Nanobody substitutions against a DUF4214 domain-containing protein

Target, a DUF4214 domain-containing protein from Thermotogales: MEELKAIASACITDNRIYEIVYTISRMSEGDLQNFRSKVVGYFMARNSPEDMEAYKFYKIILEDENAKKVLELYEEIKNRKGQ

Starting nanobody, numbered sequentially along the chain: EVQLVESGGGVVQPGGSLRLSCAASGFTLSDYFLYWYRQAAGIERELIASILIPDFIYYVDSVKGRFTISRDNSENTMYLQMNSLRAEDTGLYYCAAITIQRGPGGGSYWGQGTLVTVSS

All structures and outcomes here are computed predictions, untested by experiment.

Round 1. Q: What does Pro54Asp, in the binder's CDR2, mean for binding? A: Predicted binding is essentially unaltered, so the starting design remains the current lead. Proline rests against target Lys38 and Tyr42. Aspartate forms a salt bridge with Lys38 but leaves Tyr42, and the gain and loss may cancel.

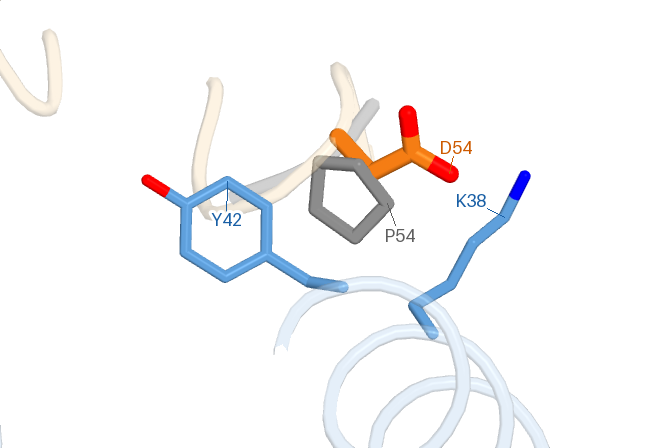
Pro54Asp beside target Lys38 and Tyr42, with the old side chain gray, the new one orange and target residues blue. In every panel, a dashed line is a polar contact in that particular model; a bond that most other predictions lack is treated as absent in the text.

Round 2. Q: Is Thr99Ala, in CDR3, affinity-enhancing, affinity-reducing or neutral? A: It is predicted to be neutral and is not kept. Threonine's backbone hydrogen-bonds to target Arg16, whereas alanine only grazes Arg16 and Ile20. Binder Ile100 also loses contacts, but the backbone of binder Gly106 gains a bond to Arg16, perhaps compensating.

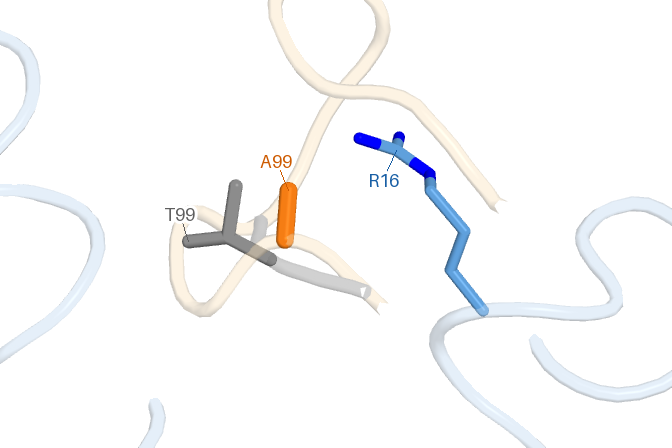
Thr99Ala beside target Arg16.

Round 3. Q: Is the CDR3 variant Pro104Arg worse at binding than the current lead? A: No, it is predicted to be better, and it becomes the lead. Neither residue holds a consistent contact with the target in this comparison, so the contacts do not explain the gain.

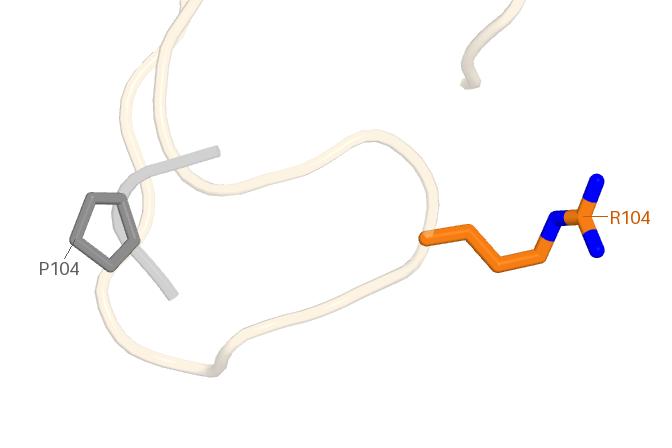
Pro104Arg, with the old binder overlaid on the new pose and no target residue near enough to draw.

Round 4. Q: Would Tyr35Asn, in CDR1, hurt how this binder sticks to the target? A: No real effect is expected, and tyrosine stays. Its ring lies against target Thr23, which the shorter asparagine hardly reaches. Binder Leu52 and Ile53 pick up hydrophobic contacts, which may offset that loss and others elsewhere.

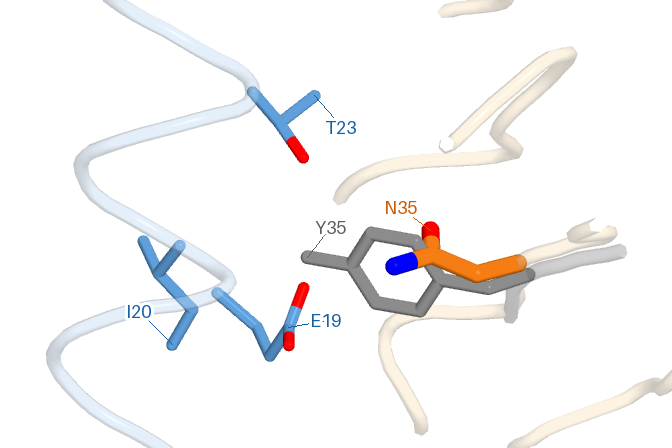
Tyr35Asn near target Glu19, Ile20 and Thr23.

Round 5. Q: Does Phe33Gln, in CDR1, give the target a stronger partner than the current lead? A: Yes, a far stronger one is predicted, and the substitution joins Pro104Arg in the lead. Phenylalanine sits against target Ile20, Phe35 and Tyr58. Glutamine trades those contacts for a hydrogen bond to that tyrosine, while binder Ile100 gains contact with target Arg16. A flexible amide may suit the tyrosine's polar hydroxyl better than a bulky ring does.

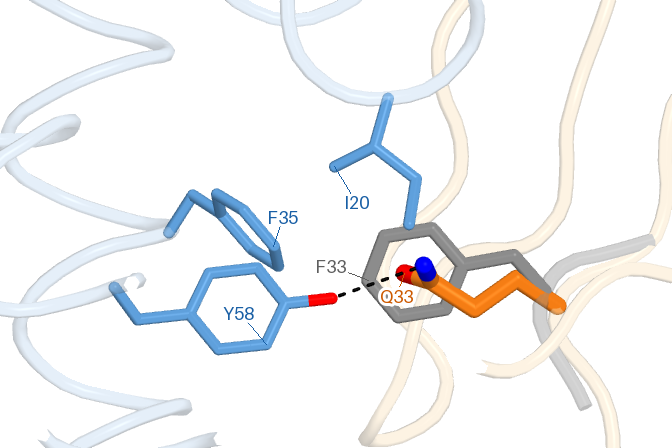
Phe33Gln among target Ile20, Phe35 and Tyr58.

Round 6. Q: What is the binding consequence of Leu52Ala, in CDR2? A: Predicted binding is greatly reduced, so leucine stays. It spans target Thr23 and Phe35, while alanine reaches only Phe35. The lone methyl group probably leaves a gap between these helical residues.

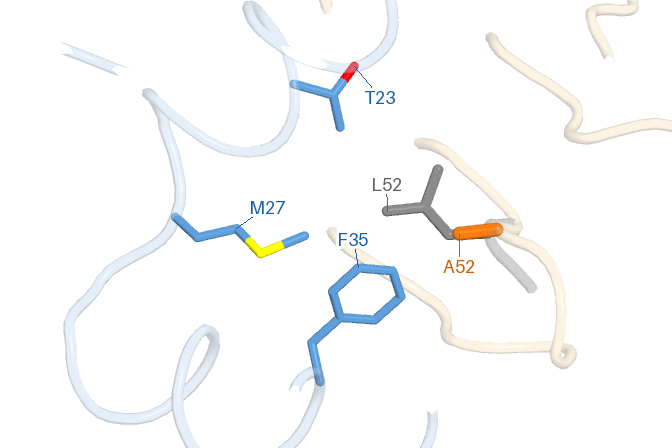
Leu52Ala near target Thr23, Met27 and Phe35.

Round 7. Q: Does Arg104Met, in CDR3, enhance affinity, reduce it or leave it alone? A: It sharply reduces predicted affinity and is dropped. In the current lead, which now carries Gln33, Arg104 lies against target Asp14, forms a salt bridge with it and hydrogen-bonds to the backbone of target Thr13, despite the like charge of target Arg16 nearby. Methionine makes no lasting contact, suggesting that length cannot replace arginine's charged, hydrogen-bonding tip.

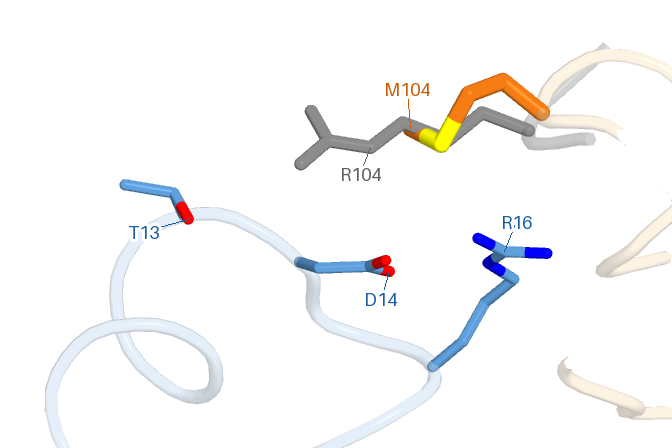
Arg104Met near target Thr13, Asp14 and Arg16.

Round 8. Q: Does the CDR2 variant Leu52Glu bind less well than the current lead? A: Yes, far less well in the prediction, so the lead stands. Glutamate still meets target Thr23 and Phe35 and adds a hydrogen bond to Thr23, but binder Tyr35 loses target Thr23 and binder Phe56 loses target Lys38. Burying a charge beside Phe35 probably costs more than the new bond repays.

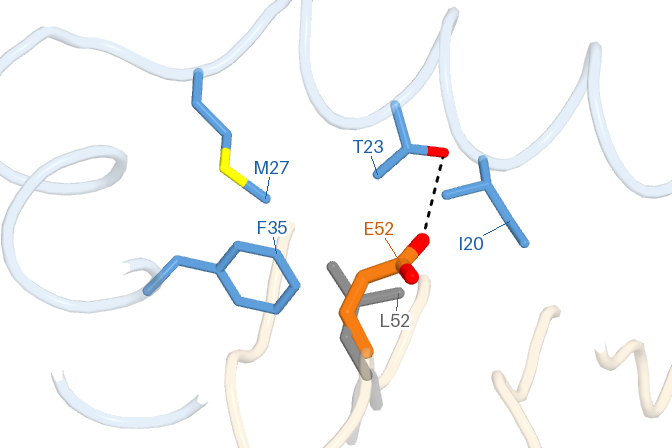
Leu52Glu among target Ile20, Thr23, Met27 and Phe35.

Round 9. Q: Would Tyr58Ile, in the binder's CDR2, loosen its hold on the target? A: No, little change is predicted, and the substitution is not adopted. Tyrosine touches target Arg26 and Met27 and hydrogen-bonds to the Arg26 backbone. Isoleucine keeps only Met27, which suggests that the Arg26 interactions add little.

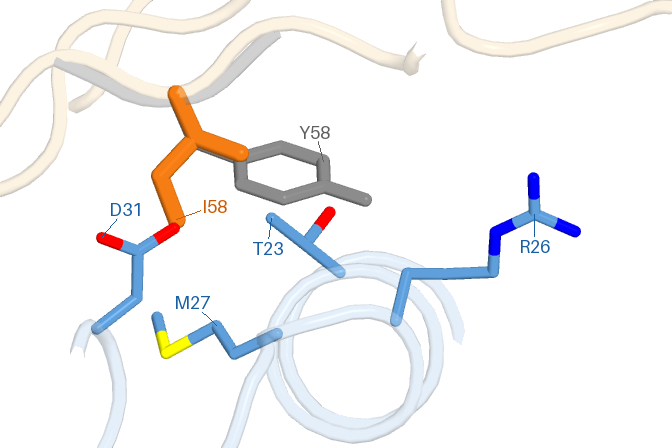
Binder Tyr58Ile near target Thr23, Arg26, Met27 and Asp31.

Round 10. Q: Does Arg104Phe, in CDR3, make a stronger partner for the target? A: No, a much weaker one is predicted, and arginine stays. Phenylalanine merely brushes target Arg16, giving up the salt bridge to Asp14 and the hydrogen bond to Thr13. A nonpolar ring seems poorly matched to this polar patch.

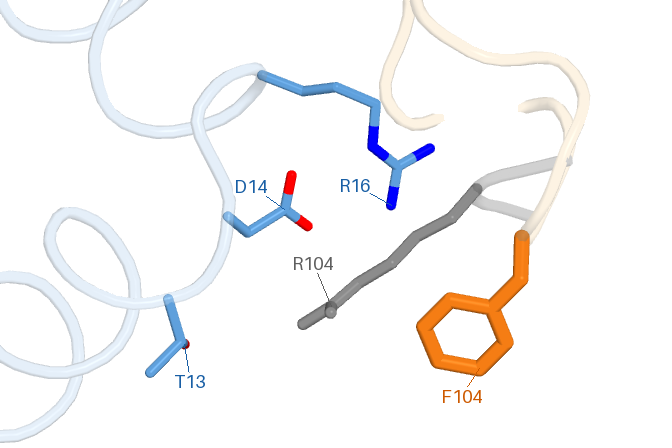
Arg104Phe near target Thr13, Asp14 and Arg16.

Round 11. Q: How does Ser108Tyr, in CDR3, affect binding? A: Modelled binding is reduced, so serine is retained. Tyrosine keeps serine's contact with target Arg16 and adds Asn15. In the framework, however, binder Leu47 loses target Tyr22 and binder Trp110 loses target Glu19. The larger side chain may shift how the binder sits.

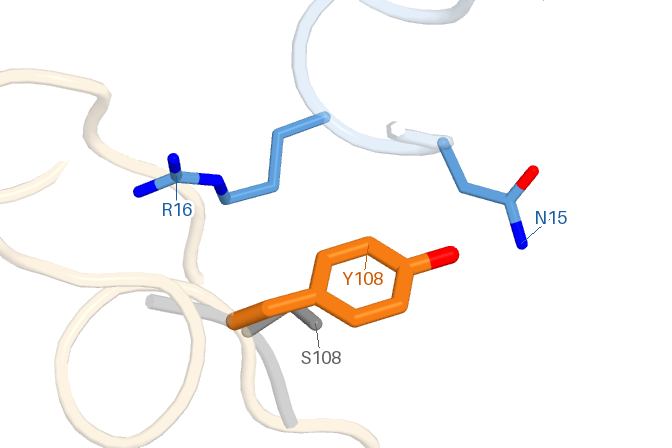
Ser108Tyr beside target Asn15 and Arg16.

Round 12. Q: Should Ile100Phe, in CDR3, be classed as affinity-enhancing, affinity-reducing or neutral? A: It is computed to be strongly affinity-reducing and is set aside. Isoleucine nestles among target Arg16, Ile20, Ala54, Phe57 and Tyr58. Phenylalanine loses Arg16 and Tyr58, while binder Ile98 parts from target Ile20 and binder Gln101 from target Tyr42 and Phe43. The ring is hydrophobic too, but its shape probably disturbs the loop's fit.

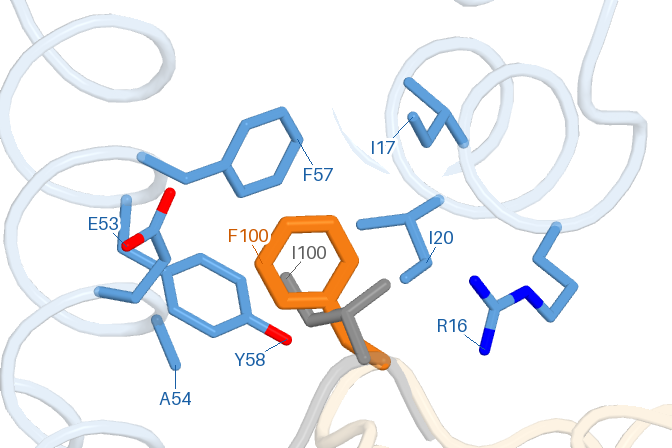
Ile100Phe among target Arg16, Ile20, Ala54, Phe57 and Tyr58.

Round 13. Q: Is the CDR2 variant Phe56Arg a poorer binder than the current lead? A: Yes, it is predicted to be far poorer, and phenylalanine stays. The ring lies among target Met27, Asp31, Asn34, Phe35 and Lys38. The variant cannot be placed reliably on the target, so its contacts are unknown. Losing broad packing and bringing a positive charge near Lys38 are possible causes.

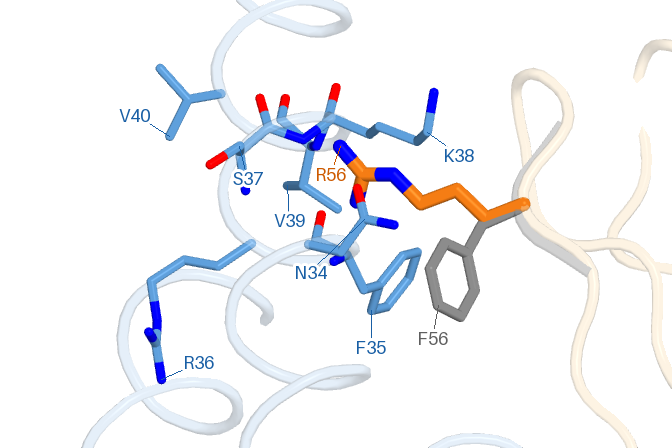
Phe56Arg overlaid on the earlier design's pose, near target Asn34, Phe35 and Lys38.

Round 14. Q: Would Gln101Ile, in CDR3, hurt the binder's grip? A: Yes, it is predicted to hurt badly and is not kept. Glutamine hydrogen-bonds to target Tyr42 and Asp51 and touches Phe43 and Ala54. Isoleucine retains only Phe43, and binder Arg104 also loses its bond to target Thr13 and its packing against Asp14. The amide may help anchor the whole loop.

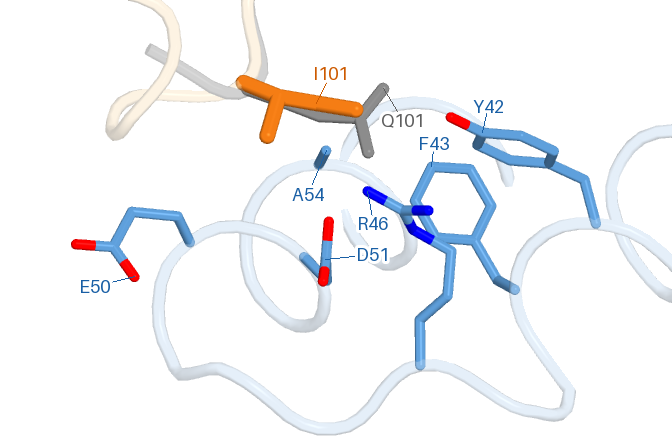
Gln101Ile near target Tyr42, Phe43, Asp51 and Ala54.

Round 15. Q: Does Arg104Tyr, in CDR3, offer the target a stronger partner than the current lead? A: No, a weaker one is expected, so the lead is unchanged. Tyrosine leans on target Asp14 and Arg16 but lacks arginine's salt bridge and hydrogen bond. That remaining contact may explain why the setback is smaller than with methionine or phenylalanine.

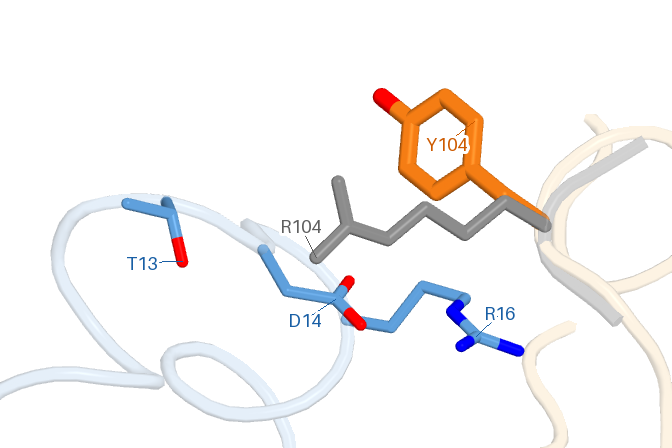
Arg104Tyr near target Thr13, Asp14 and Arg16.

Round 16. Q: What happens to binding with Gln101Asn, in CDR3? A: Predicted binding is greatly reduced, and glutamine stays. Asparagine touches target Glu50 in place of Tyr42, Phe43, Asp51 and Ala54. Contacts shift in CDR2 as well, where binder Phe56 loses target Asn34 and Lys38. On a side chain one carbon shorter, the amide apparently cannot reach its hydrogen-bond partners.

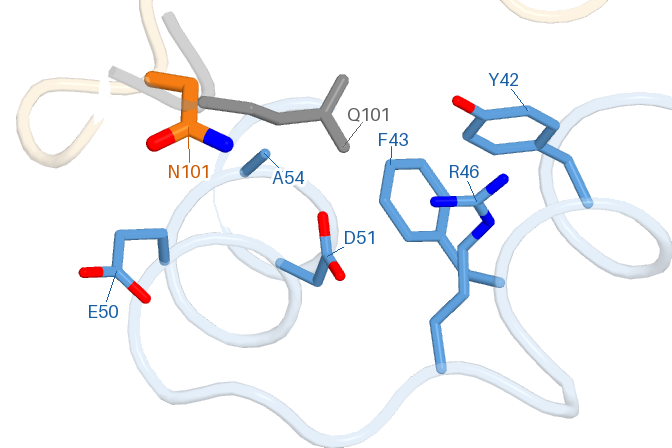
Gln101Asn near target Tyr42, Phe43, Glu50 and Asp51.

The best design overall carries Phe33Gln and Pro104Arg. It ranks far above the start, and its interface is predicted with moderate confidence.

Its sequence: EVQLVESGGGVVQPGGSLRLSCAASGFTLSDYQLYWYRQAAGIERELIASILIPDFIYYVDSVKGRFTISRDNSENTMYLQMNSLRAEDTGLYYCAAITIQRGRGGGSYWGQGTLVTVSS

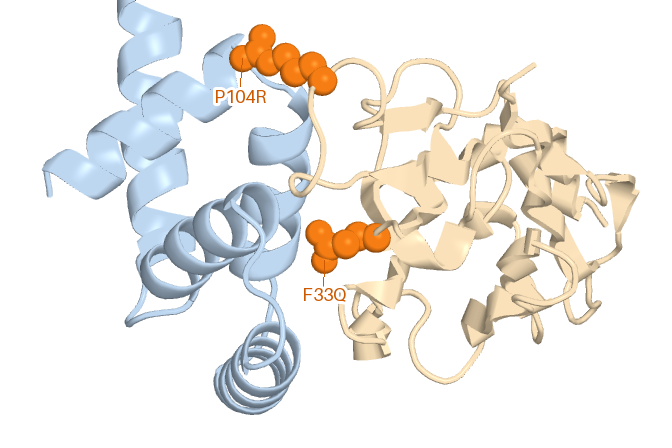
The final complex, with the target pale blue, the binder pale orange and the Phe33Gln and Pro104Arg side chains as orange spheres.

Against this target, the predictions favor well-fitted hydrophobic side chains on the helices: binder Leu52 at target Thr23 and Phe35, binder Phe56 between target Met27 and Lys38, and binder Ile100 among target Ile20, Ala54 and Phe57. They also favor polar side chains with enough reach: binder Gln33 to target Tyr58, binder Gln101 to target Tyr42 and Asp51, and binder Arg104 to target Thr13 and Asp14. Binder positions 35, 54, 58 and 99 each tolerate the one alternative tried.

The predictions argue against a small or acidic residue at binder position 52, arginine at 56, a shorter or nonpolar residue at 101, an uncharged one at 104, and bulky rings at 33, 100 or 108.